# A nanobody against a polymerase beta nucleotidyltransferase domain

The surface this nanobody covers runs from an acidic helix, through a loop and a strand, to a hydrophobic patch beside another helix. It belongs to a polymerase beta nucleotidyltransferase domain-containing protein from candidate-phyla bacteria. All structures and binding effects here are computed estimates, not measurements.

Target: MTDKEMKKRIKQIIFRHLPPKEYQVFLYGSRVTGKAWQWSDYDVGIMGKKPVPTMTLVEIEDDLENSDLPVMVEVVDFYKVGESFKQLALQKVESWN

Starting nanobody: QVQLVESGGGLVQAGDSLRLACAASGITSLIRKYGWFRQAPGKEREYIARISRNGRKTYYADSVKGRYTISRDNAKNTAYLQMNSLKPEDTANYYCAARSYLDGPKSGDLFHYWGQGTQVTVSS

Structure prediction before any mutation:
Amino acid sequence: MTDKEMKKRIKQIIFRHLPPKEYQVFLYGSRVTGKAWQWSDYDVGIMGKKPVPTMTLVEIEDDLENSDLPVMVEVVDFYKVGESFKQLALQKVESWN
Amino acid sequence: QVQLVESGGGLVQAGDSLRLACAASGITSLIRKYGWFRQAPGKEREYIARISRNGRKTYYADSVKGRYTISRDNAKNTAYLQMNSLKPEDTANYYCAARSYLDGPKSGDLFHYWGQGTQVTVSS
């Protein structure tokens, strides 16, 4: 499974649960900075005007875990992160919506 | 909100097996993932294993892959690290770590809750 195929599958799973007009979804971390290797995690951020409901995050994570993706996907609600982490991570992202 | 207590460490011989447990208390229904770290004297802390919420996805460092198995029992709010074919190089203080859905990362570490550690000593 290629990087492009993994991204497409991850997007499909996430947007089944999240309204794309209310939440920005983006890739960050090693897959964007160019430091990823073949099996690196996908670090996916979600940002809205309100936090993602906890049960929505659980459902997204369960669907990702139950998928045939060969890698781990780390989904983070950026509403809940510390400001220093947010500022560093948002320096380089790949927007998905 | 979550407290972690490791157990199961001790002194063993090279080639032996050992099982560590990490008992979680507090708001345990929202624990997203567990990880295991170790730190040998004079060395940096090493990230060695991680398990997802329902246990279907795992990570292992190359230094332990094939010898260690992480698992979790969500009914008991406990994570485990089964360590087989132990070597003197595995001697370290072993720490359990966890992350909840209620807390995001603050500095780049994806785990917010840490136990005090349990010592594993492997003699030749």
């Amino acid at each position: 499974m290629t990087d492009k195929e993994m991204k497409k599958r991850i997007k499909q799973i996430i947007f089944r649960h999240l309204p794309p007009k209310e939440y920005q979804v983006f890739l960050y971390g090693s897959r964007v900075t160019g430091k990823a290797w073949q099996w690196s995690d996908y670090d996916v951020g979600i940002m809205g005007k309100k936090p993602v409901p906890t049960m929505t995050l659980v459902e997204i994570e369960d669907d990702l875990e139950n998928s045939d993706l060969p890698v781990m996907v780390e989904v983070v609600d950026f509403y809940k992160v510390g400001e220093s982490f947010k500022q560093l991570a948002l320096q380089k992202v790949e927007s998905w919506n | 909100q979550v407290q972690l207590v490791e157990s199961g460490g001790g002194l063993v011989q090279a080639g032996d097996s050992l099982r560590l447990a990490c008992a979680a208390s507090g708001i345990t229904s929202l624990i997203r993932k567990y990880g295991w770290f170790r730190q040998a004297p004079g060395k940096e802390r090493e990230y060695i294993a991680r398990i997802s919420r329902n246990g279907r996805k795992t990570y292992y460092a190359d230094s332990v892959k094939g010898r260690y198995t992480i698992s979790r029992d969500n009914a008991k709010n406990t994570a485990y690290l089964q360590m087989n074919s132990l070597k003197p190089e595995d001697t370290a203080n072993y720490y359990c770590a966890a992350r909840s859905y209620l807390d995001g990362p603050k500095s780049g570490d994806l785990f917010h809750y840490w136990g005090q550690g349990t010592q594993v000593t492997v003699s030749s």

Numbering is sequential along each chain rather than following an antibody scheme. Initially, the binder's CDR1 forms salt bridges with target Glu61 and Glu74, CDR2 gathers around target Glu65, and CDR3 reaches from target Leu57 to Phe85. Each mutant is made from, and compared with, the best design so far, called the incumbent.

## CDR2 near target Met72

With Lys57Phe, the binder is predicted to bind more tightly. The lysine packs on target Glu65 and Met72 and hydrogen-bonds to the Leu69 backbone. Phenylalanine gives up that bond but extends the packing to target Pro70 and Val71, nonpolar residues that plausibly suit a ring. Neighbouring CDR2 contacts also rearrange, and this mutant becomes the incumbent.

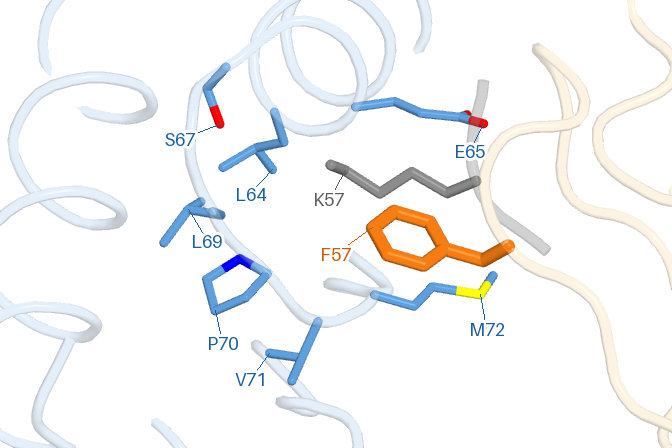
Lys57Phe beside target Glu65, Pro70, Val71 and Met72, with the old side chain gray, the new one orange and target residues blue. In every panel, a dashed line is a polar contact in that particular model; the description keeps to bonds found in a majority of the models.

Upon Arg50Phe, the complex is expected to form less readily. The arginine only grazes target Asp41 and Met72 in the incumbent, though it pairs with Asp41 in the starting design. The ring packs on Met72, but binder Ser52 loses its own contact there. Removing a positive charge near Asp41 may add to the cost.

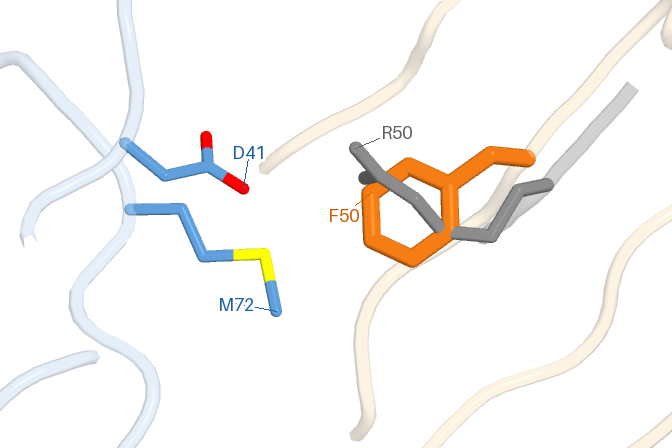
Arg50Phe with target Asp41 and Met72.

## CDR2 and CDR3 along the helices

Together, Arg53Ala and Lys106Glu greatly reduce predicted binding. Binder position 53 trades a salt bridge with target Asp62 for a backbone hydrogen bond to Glu65. Position 106 loses its backbone bond to target Ser84 and only brushes Gly82. Both substitutions make the binder more negative against an acidic surface, a plausible penalty, but their shares cannot be separated.

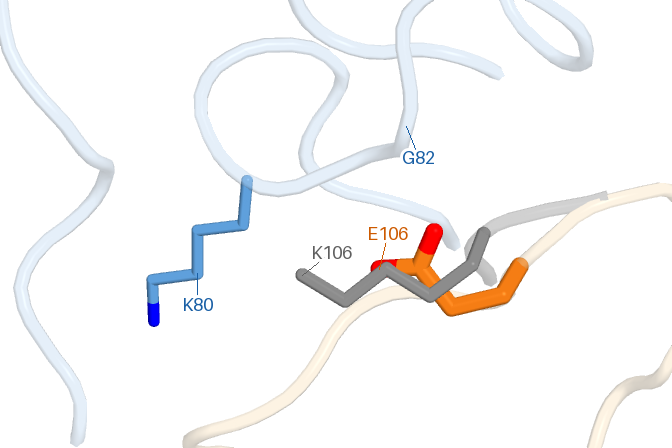
Lys106Glu near target Lys80 and Gly82.

The computed verdict on Ser107Asp is essentially unchanged binding. The serine scarcely reaches target Ser84 and Phe85. Aspartate hydrogen-bonds to Ser84 while binder Lys106 loses its bond to that residue, perhaps an even exchange. The substitution is not kept.

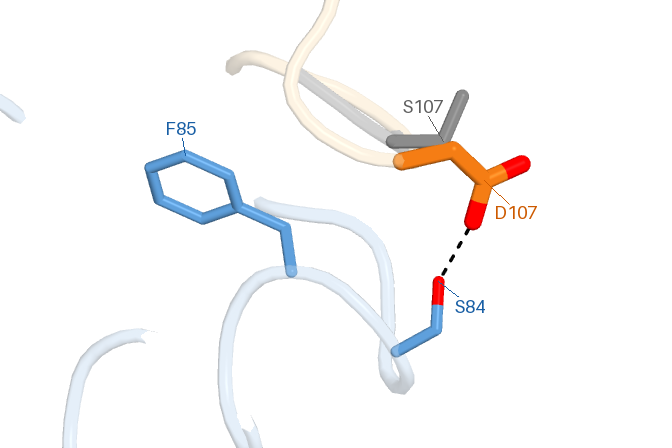
Ser107Asp beside target Ser84 and Phe85.

With Tyr101Leu and Gly104Arg, the binder is modelled as binding far less tightly. Leucine still packs on target Leu57, Val58 and Glu61, without the tyrosine's hydrogen bond to Glu61. Arginine adds contacts with target Lys80 and Val81 where glycine hardly touches. However, binder Pro105 and Lys106 lose their backbone bonds to target Gly82 and Ser84. A disturbed CDR3 loop could explain the drop, as could the missing ring.

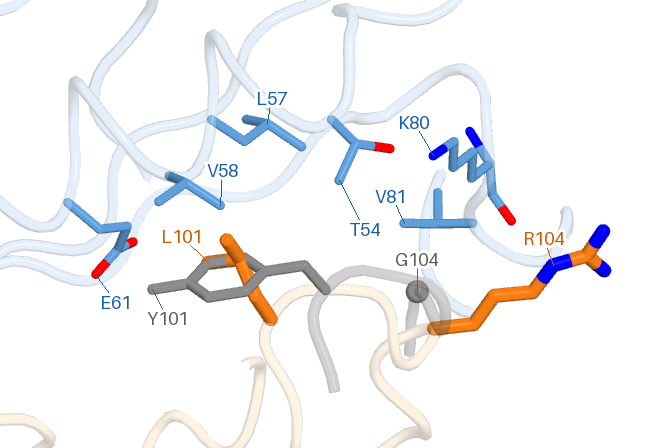
Tyr101Leu and Gly104Arg with target Leu57, Val58, Glu61, Lys80 and Val81.

## The CDR2 turn around target Glu65

Upon Gly55Ile, the complex is predicted to form far less readily. The glycine backbone hydrogen-bonds to target Glu65, whereas the mutant has no reliable placement on the target. This turn may need backbone angles that glycine adopts easily and branched isoleucine does not.

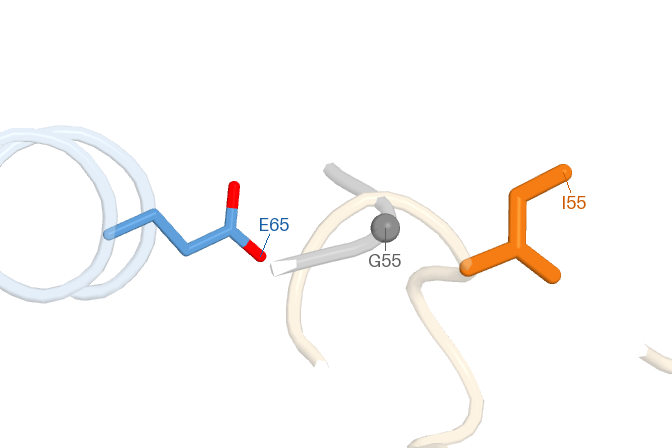
Gly55Ile at target Glu65.

Ser52Leu sharply reduces expected binding. The serine hydrogen-bonds to target Glu65 and lies against Met72. With leucine, no convincing complex emerges, possibly because it lacks the hydroxyl and needs more room.

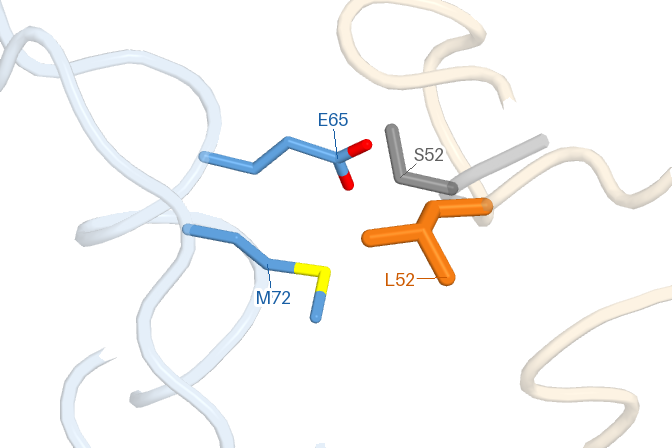
Ser52Leu with target Glu65 and Met72.

The predicted verdict on Phe57Arg is greatly reduced binding. Arginine hydrogen-bonds to the backbone of target Leu64, Glu65, Ser67, Leu69 and Val71, but of the ring's packing it keeps only Met72. Binder Arg56 also loses contacts with Glu65. As with the original lysine, polar bonds seem a poor substitute for covering this surface with a ring.

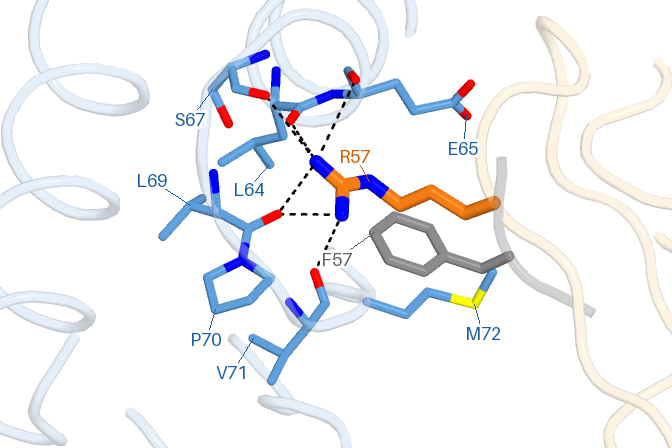
Phe57Arg against the target stretch from Leu64 to Met72.

With Arg56Gly and Phe57Leu, the binder is expected to bind much less tightly. In the incumbent, Arg56 packs on target Glu65 and bonds to the backbone of Glu65, Ser67 and Leu69, next to the Phe57 ring. The mutant has neither side chain and finds no dependable binding position. Either loss could be responsible.

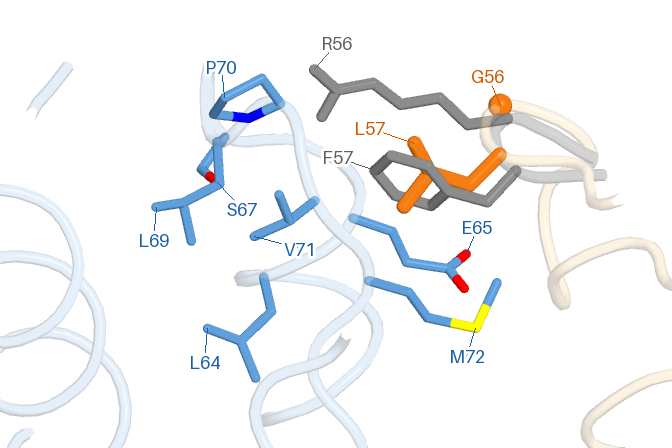
Arg56Gly and Phe57Leu with target Glu65, Ser67, Leu69, Pro70, Val71 and Met72.

## CDR3 and the flanks of the site

Upon Tyr101Phe and Lys106Gln, the complex is predicted to form more readily. Phenylalanine keeps the packing on target Leu57, Val58 and Glu61, so the tyrosine's hydrogen bond to Glu61 looks dispensable. Glutamine retains the backbone bond to target Ser84 and adds bonds to the backbone of Lys80 and Gly82, which its neutral amide may suit. Neither is tested alone, and both pass into the new incumbent.

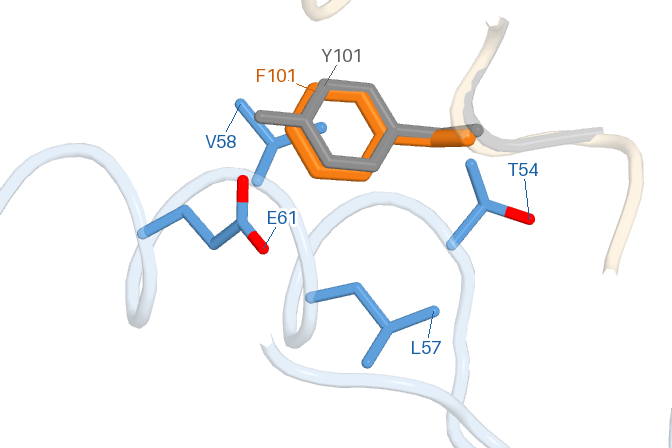
Tyr101Phe against target Thr54, Leu57, Val58 and Glu61.

On this incumbent, Ser107Asp does essentially nothing to computed binding. A glancing contact again becomes a hydrogen bond to target Ser84, this time with no loss elsewhere. An exposed bond may offer little over bonding to water, and the serine stays.

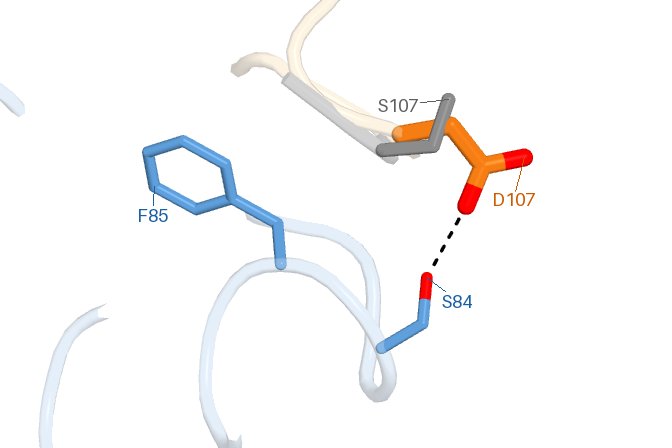
Ser107Asp near target Ser84 and Phe85.

The modelled verdict on Leu30Gln with Gln106Phe is much weaker binding. In CDR1, leucine's packing on target Thr54 fades to a light touch on Thr54 and Met55. In CDR3, phenylalanine loses the bonds to target Lys80, Gly82 and Ser84 and only skims Gly82 and Phe85. Each new side chain seems mismatched, one polar where packing served, the other nonpolar where hydrogen bonds did.

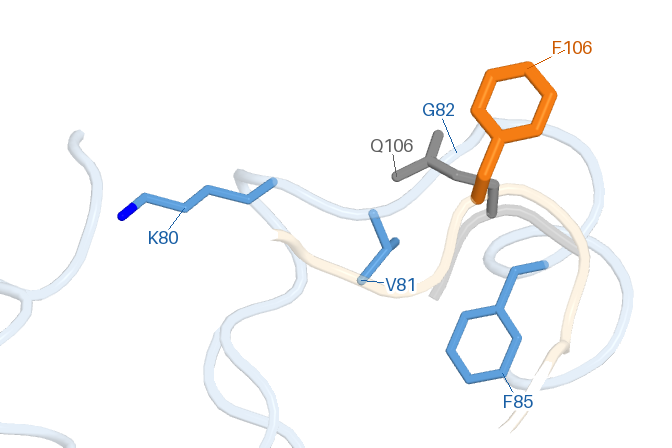
Gln106Phe with target Lys80, Val81, Gly82 and Phe85.

## CDR2 and CDR3 across the site

With Asn54Leu and His112Ser, the binder is predicted to bind more tightly. Leucine drops the asparagine's hydrogen bond to target Asn66, keeps the packing and backbone bond to Glu65, and adds packing on Asp62. Even acidic residues offer carbon surface to lean on. Binder position 112 has no lasting target contact either way, making leucine the likelier contributor, though this is unproven. The pair becomes the incumbent.

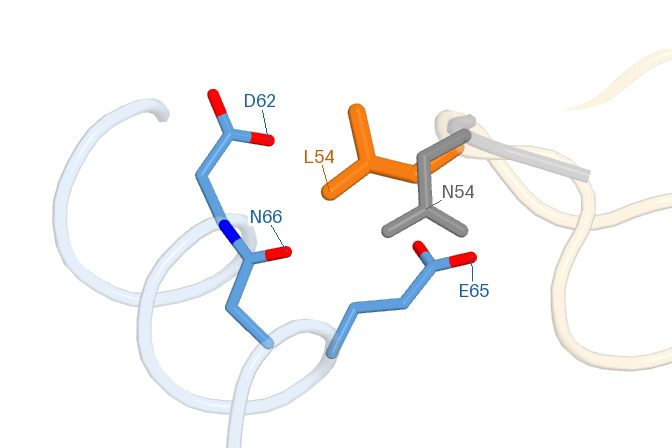
Asn54Leu with target Asp62, Glu65 and Asn66.

Upon Phe57Met and Ser107Thr, the complex is expected to form less readily. Methionine retains only target Val71 from the ring's packing, and binder Arg56 swaps its bonds to the target backbone for one to Asn66. Threonine, like serine, has only marginal contact near target Phe85, so suspicion falls on the lost ring.

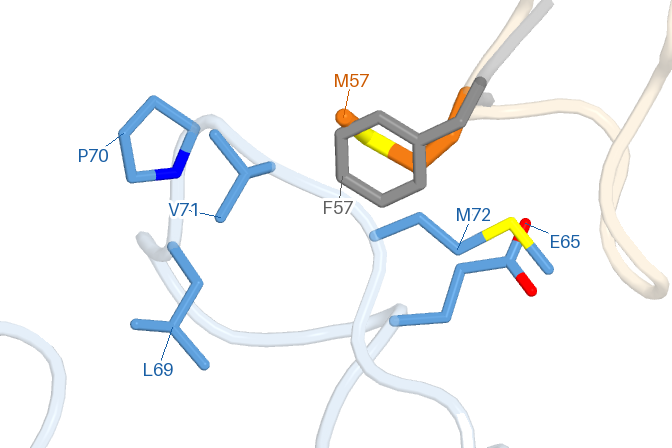
Phe57Met beside target Glu65, Pro70, Val71 and Met72.

Combining Ser52His and Arg53Tyr greatly reduces predicted binding. The substitutions remove the hydroxyl that bonds to target Glu65 and the charge that pairs with Asp62, and no credible docking results. Crowding at binder position 52 would fit the leucine result, but the lost salt bridge may also matter.

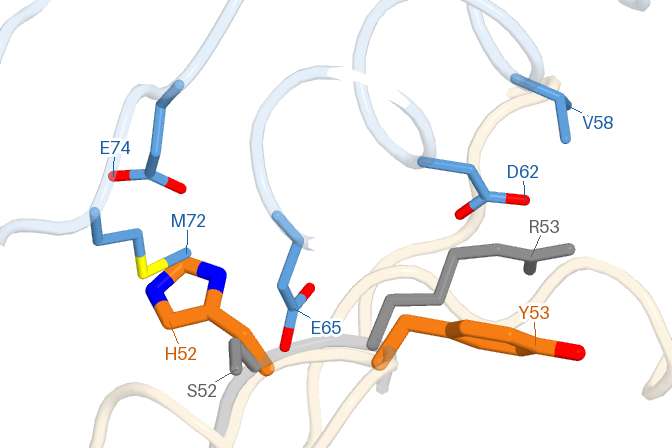
Ser52His and Arg53Tyr laid onto the incumbent's pose, near target Asp62, Glu65 and Met72.

The computed verdict on Arg56Tyr with Pro105Val is far weaker binding. Tyrosine keeps only the packing on target Glu65, without arginine's hydrogen bonds. Proline packs on target Val76, Val81 and Phe85 and makes a backbone bond to Gly82, whereas valine lands on Leu88 and Ala89 as the binder shifts. Either substitution may release an anchor.

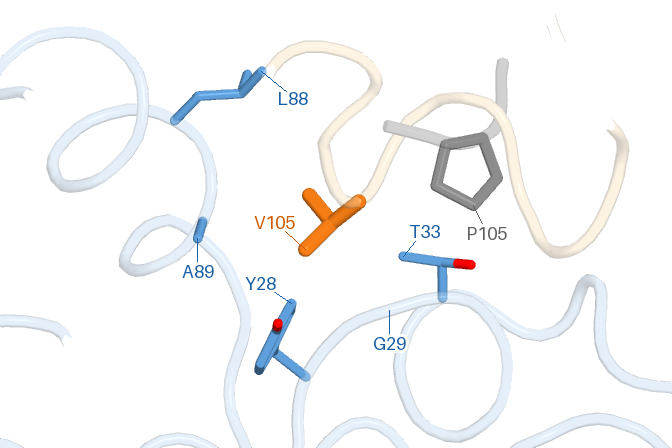
Pro105Val with the old binder laid onto the new pose, near target Leu88 and Ala89.

With Ser107Thr alone, the binder is predicted to bind about as tightly. Both residues merely brush target Ser84 and Phe85, and serine is retained. This supports attributing the earlier pair's decline mainly to Phe57Met.

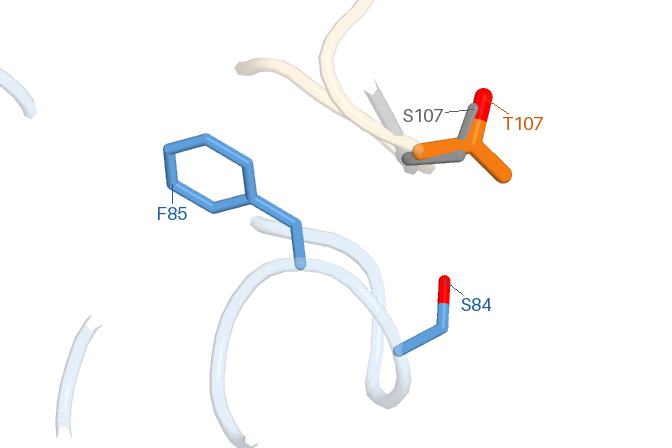
Ser107Thr beside target Ser84 and Phe85.

## The whole interface

The best design carries Asn54Leu, Lys57Phe, Tyr101Phe, Lys106Gln and His112Ser. It is predicted to bind far better than the starting nanobody, with a confidently modelled interface.

Final nanobody: QVQLVESGGGLVQAGDSLRLACAASGITSLIRKYGWFRQAPGKEREYIARISRLGRFTYYADSVKGRYTISRDNAKNTAYLQMNSLKPEDTANYYCAARSFLDGPQSGDLFSYWGQGTQVTVSS

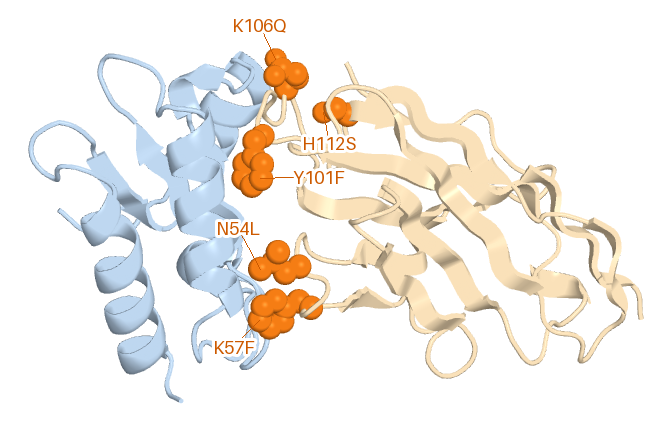
The final complex, with the target pale blue, the binder pale orange and side chains that differ from the start as orange spheres.

The predictions favor a CDR2 that closely surrounds target Glu65. That means a small hydroxyl side chain at binder position 52, glycine at 55 and an aromatic ring at 57 covering target Pro70, Val71 and Met72. Leucine at 54 and arginine at 56 also fit, although each was changed only alongside another residue.

Positive charges meet the target's acids in the final model: binder Arg50 with Asp41, Arg53 with Asp62, and Arg32 and Lys33, never varied, with Glu61 and Glu74. Binder Leu30 rests on target Thr54.

In CDR3, again judging from paired substitutions, the predictions favor a ring at 101 against target Leu57 and Val58, glycine at 104, proline at 105 against target Val76, Val81 and Phe85, and a neutral amide at 106. Position 107 tolerates serine, threonine or aspartate. The predictions argue against bulk at binder positions 52 and 55, removing the CDR2 arginines, and trading the ring at 57 for a flexible side chain, even one rich in hydrogen bonds.